# Designing a minibinder against Cystatin A

Target, Cystatin A: MIPGGLTDAKPATPEIQEMVNKFKTQLEEETNENYEEFEAVEYKTQVVAGINYYVKVRVGEDRYIHMKIFKPLPGQNQDLVLSGYQIDKSKNDELIGFQ

Starting binder: ESERERYLREMDRNVRIFMKHLEENVDEVTKEEAQDPLMVANPLRLTLEENFPKYAESNKEKMEALKEYRKRVEKIVKKWEKKLQ

Folding the sequences together gives this model.
Amino acid sequence: MIPGGLTDAKPATPEIQEMVNKFKTQLEEETNENYEEFEAVEYKTQVVAGINYYVKVRVGEDRYIHMKIFKPLPGQNQDLVLSGYQIDKSKNDELIGFQ
Amino acid sequence: ESERERYLREMDRNVRIFMKHLEENVDEVTKEEAQDPLMVANPLRLTLEENFPKYAESNKEKMEALKEYRKRVEKIVKKWEKKLQ
């Protein structure tokens, strides 16, 4: 059964890569790590009062981070928000909703 | 109410809020925002294509609503595509 609200996983696009890149420095500071690789590989979306993007990002050979990024509805404050992340993920860990 | 019914109810509510907001603001979206349908309308289109029908398939009322939601979203997308031309 698919958890509520998330789409099926889709391959990352250049636009998704640009989105996660905006938070790379913040993520490096918060995790105290320097990510030589930072490649978005797939994502899911969830329609709320805006859009939650859940993005799987490759940061090493079998090292992934799941990022949650909020995009506000158009016509208002357009600042993306890094809502959270989960480190130490593996290639086959499915993107699922988190707080 | 079952977990499945709750997800459908919440999804339906969020879809309606999102579509209404886009319709009310479609002319005020900038060209930069409209240049990426993924950022503006694609997540909504994907939800209507993938998730909504899976949760609503046995609910005639919701399946009829889905047809209307898809039409509304496509109309919004067409207006934004015109701004990019």
């Amino acid at each position: 059964m698919i958890p509520g609200g998330l789409t099926d996983a889709k391959p990352a696009t250049p636009e998704i890569q640009e989105m996660v890149n905006k938070f790379k420095t913040q993520l490096e500071e918060e995790t105290n790590e320097n990510y030589e690789e930072f490649e978005a590989v797939e994502y899911k979306t969830q329609v709320v009062a805006g859009i939650n993007y859940y993005v799987k990002v490759r940061v090493g050979e079998d090292r992934y981070i799941h990022m949650k990024i909020f995009k506000p509805l158009p016509g208002q404050n357009q600042d993306l928000v890094l809502s959270g992340y989960q480190i130490d993920k593996s290639k086959n860990d499915e993107l699922i909703g988190f707080q | 109410e079952s977990e499945r019914e709750r997800y459908l109810r919440e999804m339906d509510r969020n879809v309606r809020i999102f579509m209404k907001h886009l319709e009310e603001n479609v002319d005020e979206v900038t060209k930069e925002e409209a240049q990426d349908p993924l950022m503006v309308a694609n997540p909504l289109r994907l939800t209507l294509e993938e998730n909504f029908p899976k949760y609503a398939e046995s609910n005639k009322e919701k399946m009829e609503a889905l047809k209307e939601y898809r039409k509304r979203v496509e109309k919004i997308v067409k207006k934004w595509e015109k701004k990019l031309q």

Every structure and binding change described here is a computational prediction, not an experimental observation.

## 1. p.Tyr55Ala

Q: Tyr55, in the binder's second helix, only grazes target Ile2, Pro3 and Gly4. What follows from trimming it to alanine?

A: Predicted binding is greatly reduced relative to the starting design, which remains the incumbent. The variant cannot be placed reliably on the target. Such light contacts hardly explain this; the ring may support the binder's own fold.

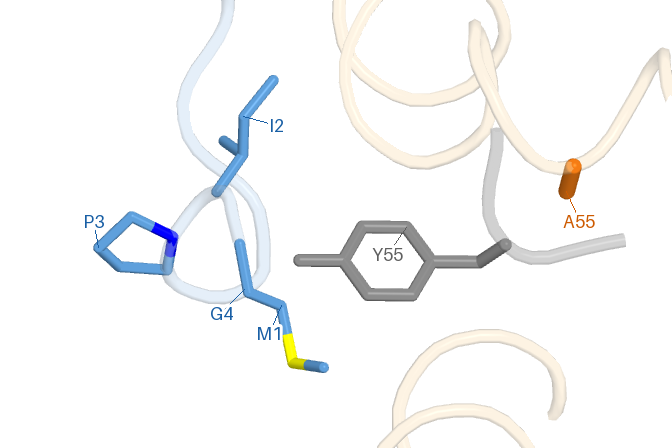
p.Tyr55Ala laid onto the earlier pose, with the old side chain gray, the new one orange and target Met1 to Gly4 blue. Only one of the repeated predictions is pictured each time, with dashes for its possible hydrogen bonds; the text counts only contacts that most of the models share.

## 2. p.Glu50Lys

Q: Binder Glu50 forms a salt bridge with target Lys10 and a hydrogen bond to the backbone of target Asp8, close to that residue's negative charge. How does a charge reversal fare?

A: It is predicted to be tolerated, but is not kept. Lys50 pairs with target Asp8, probably exchanging one salt bridge for a comparable one.

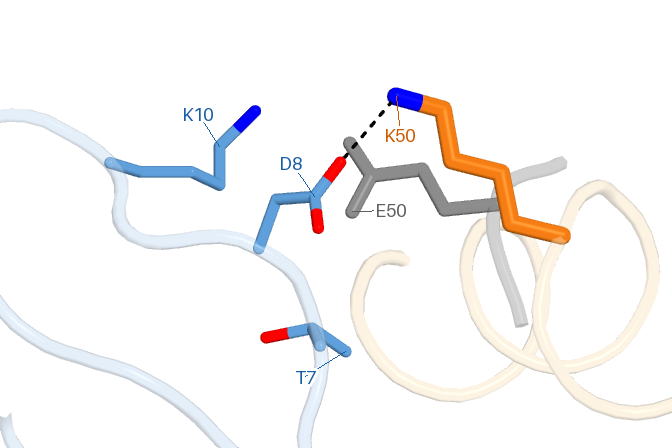
p.Glu50Lys beside target Thr7, Asp8 and Lys10.

## 3. p.Met39Tyr and p.Pro43Ile

Q: Binder Met39 brushes target Tyr53, while Pro43 rests on target strand residues Thr45 and Ile51. What if both grow larger?

A: The modelled interface deteriorates, and the incumbent stays. No dependable binding arrangement emerges. Crowding is plausible, but neither mutation can be blamed individually.

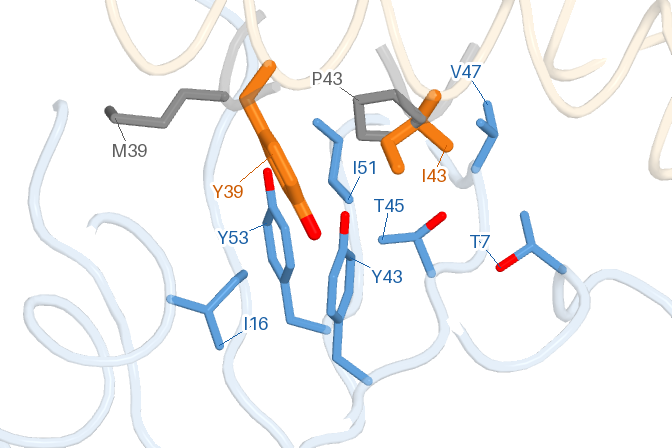
p.Met39Tyr and p.Pro43Ile laid onto the earlier pose, near target Thr45, Ile51 and Tyr53.

## 4. p.Pro37Tyr

Q: Binder Pro37, early in the second helix, makes no consistent target contact. Does a tyrosine here matter?

A: The modelled interface improves, and this variant becomes the incumbent. Tyr37 lies against target Pro74, although binder Leu44 loses its packing against target Val47. Aromatic rings stack well on proline, which may explain the gain.

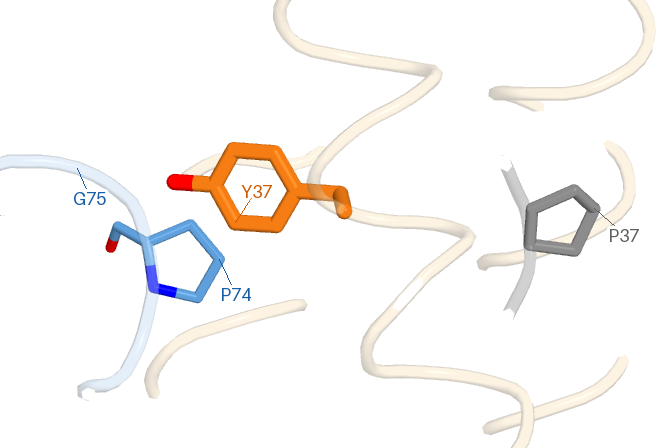
p.Pro37Tyr near target Pro74 and Gly75, with the old binder laid onto the new pose.

## 5. p.Asp36Gln

Q: Binder Asp36 forms a salt bridge with target Lys71. What happens with neutral glutamine?

A: Predicted binding is essentially unchanged, so Asp36 stays. Gln36 merely skims target Pro74 and Gln78, suggesting that the salt bridge is dispensable.

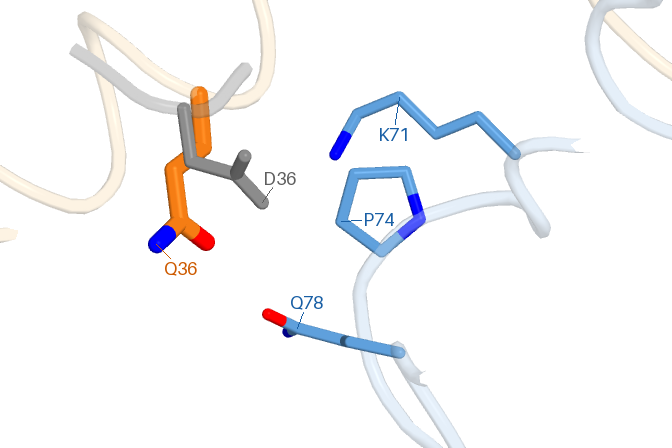
p.Asp36Gln with target Lys71, Pro74 and Gln78.

## 6. p.Phe18Val

Q: Phe18, in the binder's first helix, contacts target Val47, Gly50, Ile51 and Leu73. How does the much smaller valine compare?

A: Predicted binding is greatly improved, and the mutation is carried forward. Val18 touches only target Leu73, and binder Asn51 loses a hydrogen bond to the backbone of target Gly5. Lost contacts do not explain a gain; perhaps the ring was too bulky for the helix to settle comfortably.

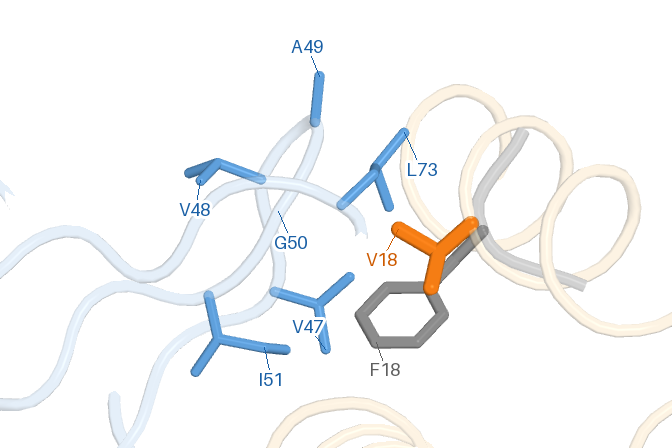
p.Phe18Val among target Val47 to Ile51 and Leu73.

## 7. p.Met39Ile

Q: Binder Met39 now leans on target Lys71 and makes a backbone hydrogen bond to target Tyr53. What does isoleucine, also hydrophobic, do here?

A: It is predicted to be severely damaging and is discarded. Ile39 keeps both interactions and adds packing against Tyr53, so the contacts leave the loss unexplained. A side chain branched near the backbone may fit less easily than flexible methionine.

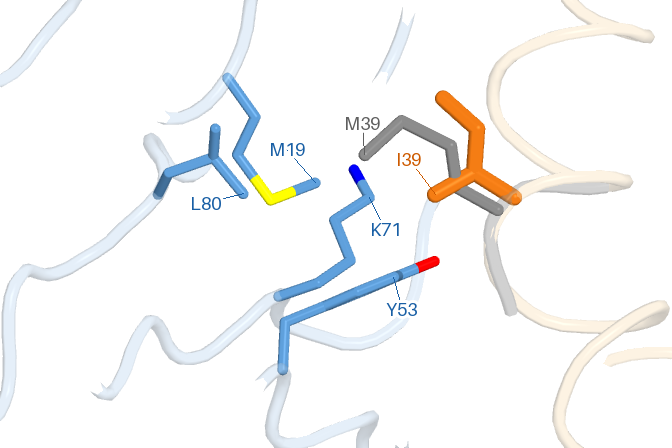
p.Met39Ile with target Met19, Tyr53, Lys71 and Leu80.

## 8. p.Pro43Arg

Q: Binder Pro43 sits on target Thr45 and Ile51. What comes of substituting long, charged arginine?

A: The modelled interface deteriorates sharply, and proline stays. Arg43 retains that packing and hydrogen-bonds to target Tyr43. Other contacts also form, but the first helix loses contacts with target Val47 and Pro74, suggesting that the added bulk shifts the binder.

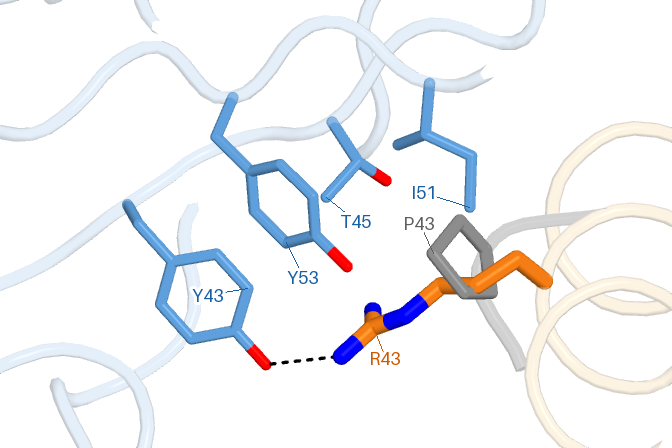
p.Pro43Arg against target Tyr43, Thr45, Ile51 and Tyr53.

## 9. p.Arg6Val

Q: Binder Arg6, early in the first helix, has no lasting partner on the target. Does valine alter anything?

A: Predicted binding is about the same, and the incumbent stands. Val6 finds no partner either, which probably accounts for the result.

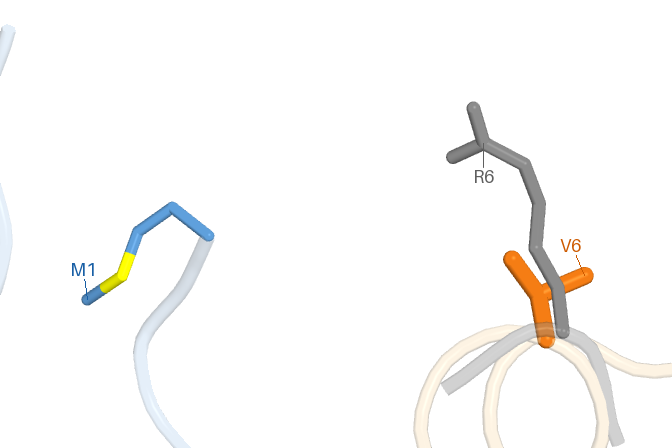
p.Arg6Val shown with target Met1.

## 10. p.Tyr7Phe and p.Asp36Glu

Q: Binder Tyr7 touches target Ile2 and Pro3, and binder Asp36 pairs with target Lys71. What if one loses its hydroxyl while the other lengthens?

A: The pair is predicted to be tolerated, without displacing the incumbent. Phe7 keeps the Pro3 contact, while Glu36 keeps the salt bridge and reaches target Pro74. Much of the original chemistry survives, a likely reason for the similar outcome.

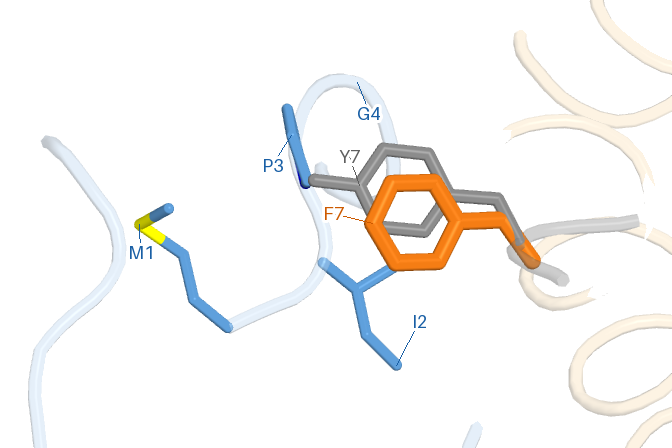
p.Tyr7Phe beside target Met1 to Gly4.

## 11. p.Tyr7Trp

Q: How does a larger ring compare with binder Tyr7, which lies against target Ile2 and Pro3?

A: The modelled interface holds roughly steady, and tyrosine stays. Trp7 contacts target Ile2 and Gly4; the target's N-terminus may be pliable enough to accommodate different rings.

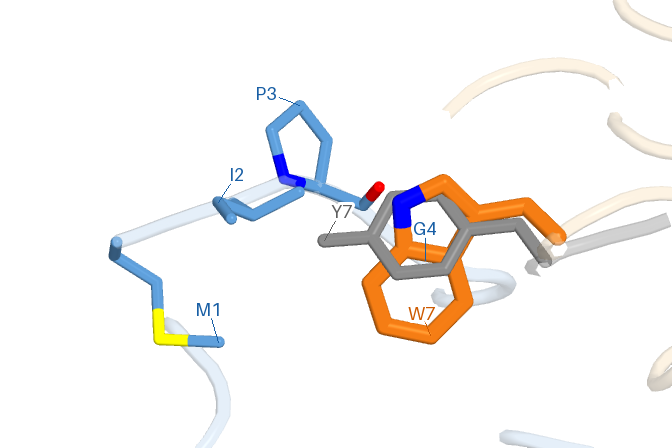
p.Tyr7Trp beside target Met1 to Gly4.

## 12. p.Leu44Phe

Q: Binder Leu44 now only just reaches target Val47 and Ile51. What is the effect of phenylalanine's longer reach?

A: Predicted binding is strongly reduced, so leucine remains. Phe44 meets Val47, but binder Leu22 loses contact with target Pro74. The ring may disturb how the two helices sit together.

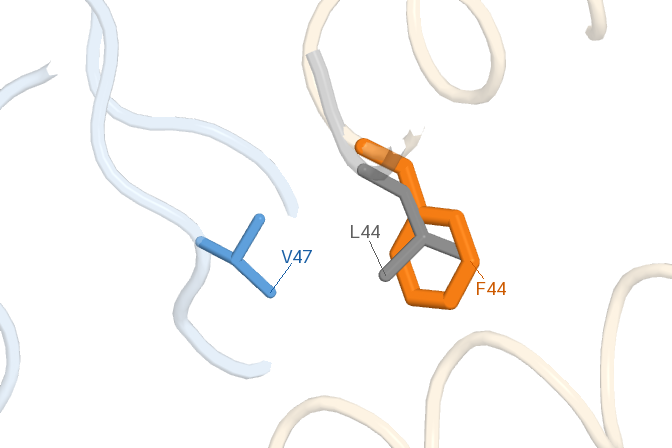
p.Leu44Phe next to target Val47.

## 13. p.Pro43Met

Q: Suppose flexible, uncharged methionine replaces binder Pro43 over target Thr45 and Ile51. What would you expect?

A: The mutation is predicted to be highly damaging and is dropped. Met43 contacts target Ile51 and Tyr53 but leaves Thr45. The first helix loses the same contacts as with arginine, pointing to shape rather than charge.

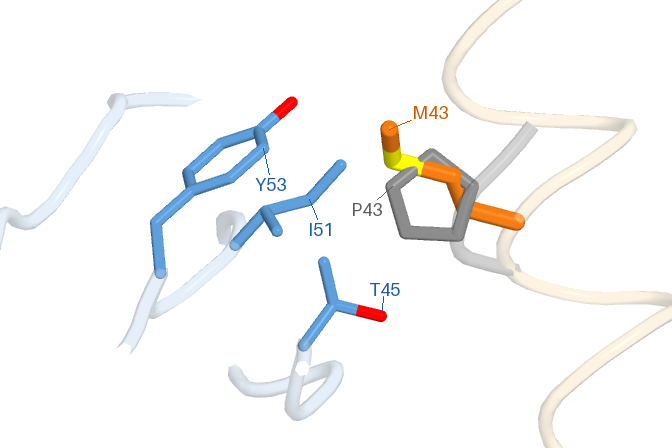
p.Pro43Met against target Thr45, Ile51 and Tyr53.

## 14. p.Asp36Pro

Q: What if binder Asp36, the partner of target Lys71, becomes proline?

A: The modelled interface deteriorates markedly, leaving the incumbent in place. Pro36 touches target Pro74, while losses include binder Met39's backbone hydrogen bond to target Tyr53. Since glutamine also removes the charge and is tolerated, proline's constrained backbone is the likelier cause.

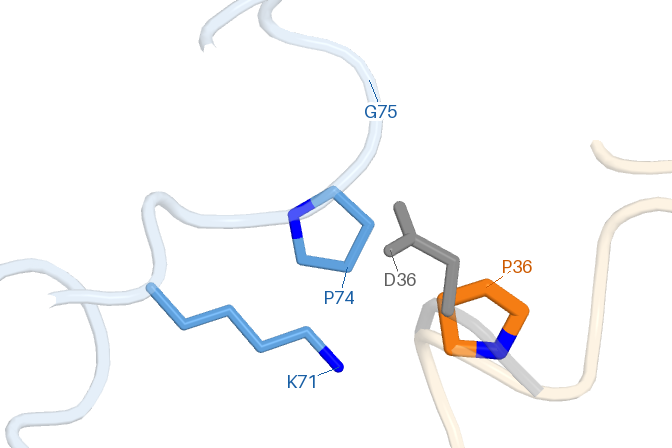
p.Asp36Pro with target Lys71, Pro74 and Gly75.

## 15. p.Pro43Ser

Q: How does small, polar serine fare where binder Pro43 meets target Thr45 and Ile51?

A: Predicted binding is reduced, though less than with arginine or methionine, and proline is retained. Ser43 keeps both contacts and hydrogen-bonds to target Tyr53, yet binder His21 and Leu22 again lose packing against target Pro74. Proline's particular shape seems to matter beyond its small size.

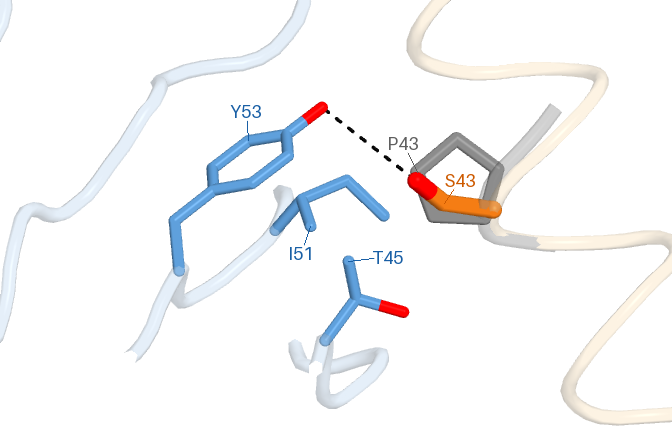
p.Pro43Ser against target Thr45, Ile51 and Tyr53.

## 16. p.Glu50Lys

Q: Binder Glu50 still engages target Asp8 and Lys10. What does charge reversal do with Tyr37 and Val18 in the binder?

A: Predicted binding is again practically unchanged, and glutamate stays. Lys50 forms a salt bridge with Asp8, so this target loop apparently offers a partner for either charge.

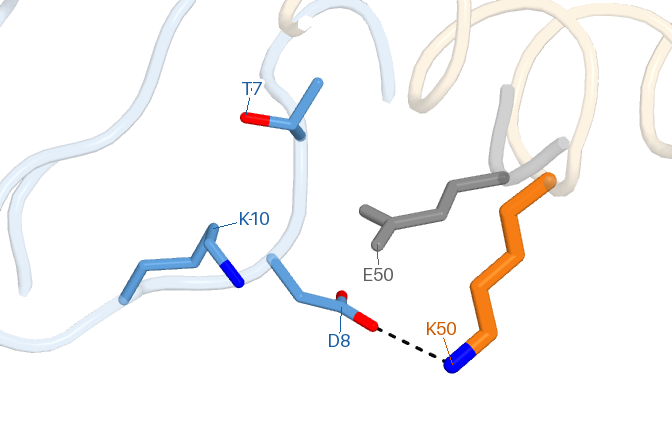
p.Glu50Lys near target Thr7, Asp8 and Lys10.

## 17. p.Met39Glu

Q: Binder Met39 lies against target Lys71, its backbone hydrogen-bonded to target Tyr53. What does a negative charge bring?

A: The modelled interface deteriorates, and methionine stays. Glu39 keeps the hydrogen bond and gains a salt bridge to Lys71, which may not repay the cost of partly burying a charge where methionine fits.

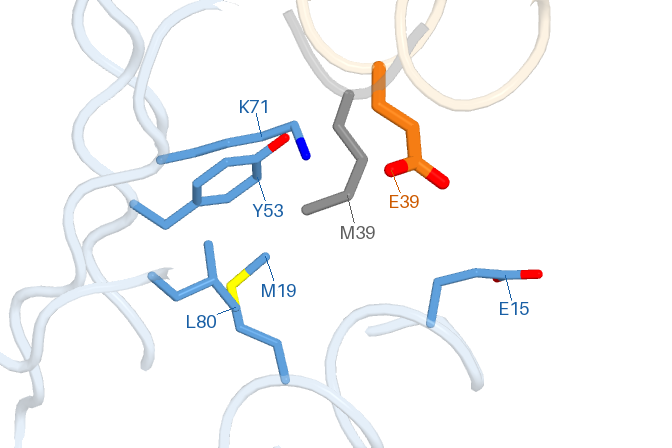
p.Met39Glu among target Glu15, Met19, Tyr53, Lys71 and Leu80.

## 18. p.Glu3Asp

Q: Binder Glu3 has no persistent target contact. Does shortening it make a difference?

A: The mutation is predicted to be tolerated but is not adopted. Asp3 also lacks a steady contact, so the position probably contributes little to the interface.

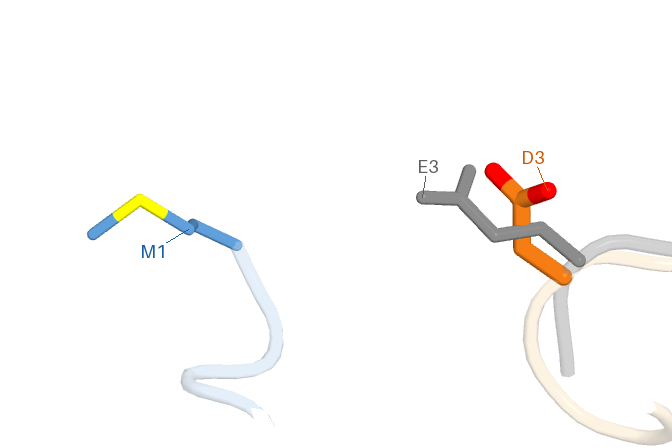
p.Glu3Asp shown with target Met1.

## 19. p.Leu46Asp and p.Asn51Val

Q: Binder Leu46 rests on target Lys10, while binder Asn51 touches target Gly5 and hydrogen-bonds to the backbone of target Leu6. What if the first turns acidic and the second hydrophobic?

A: Together they are predicted to be advantageous, giving a new incumbent. Asp46 stays against Lys10, and Val51 contacts target Gly5 and Thr7 without the hydrogen bond. An acid near lysine may help, although no salt bridge appears, as may valine's packing. Neither mutation can be credited alone.

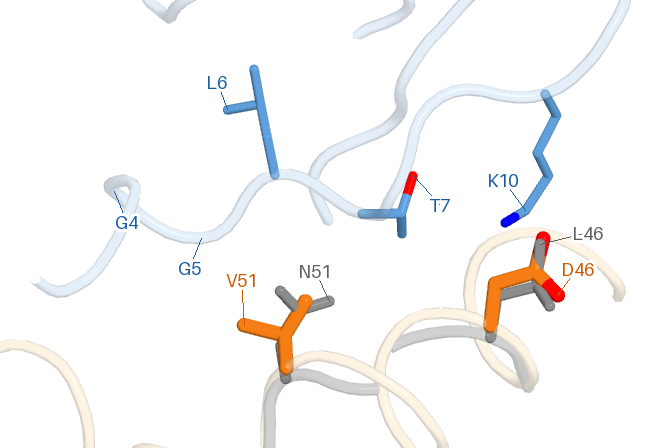
p.Leu46Asp and p.Asn51Val with target Gly4 to Thr7 and Lys10.

## What Cystatin A wants from a binder

The best design is variant 19, carrying p.Phe18Val, p.Pro37Tyr, p.Leu46Asp and p.Asn51Val. Its interface is modelled with confidence, and predicted binding is greatly improved over the start.

Final binder: ESERERYLREMDRNVRIVMKHLEENVDEVTKEEAQDYLMVANPLRDTLEEVFPKYAESNKEKMEALKEYRKRVEKIVKKWEKKLQ

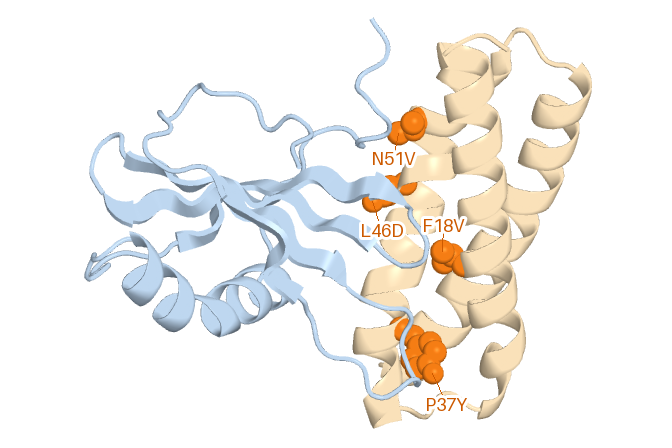
The final complex, with the target pale blue, the binder pale orange and side chains that differ from the start as orange spheres.

On the binder's first helix, the predictions favor compact valine over phenylalanine at position 18, against target Leu73. On either side, binder Asn14 meets target Val47 and Val48, and binder His21 holds the loop around target Pro74.

On the second helix, they favor tyrosine at 37 against target Pro74, flexible methionine at 39 beside target Tyr53 and Lys71, and proline at 43 over target Thr45 and Ile51. Binder Val40 and Thr47 add packing, though neither is varied. Asp46 and Val51 are favored as a pair along the target's N-terminal segment. Binder position 50 accepts either charge, 7 accepts other aromatic rings, and 36 need not be charged.

The predictions argue against replacing binder Pro43, putting isoleucine or glutamate at 39, proline at 36 or phenylalanine at 44, and cutting Tyr55 back to alanine. Overall fit appears to count for more than added contacts, since several variants gain a hydrogen bond or salt bridge while predicted binding falls.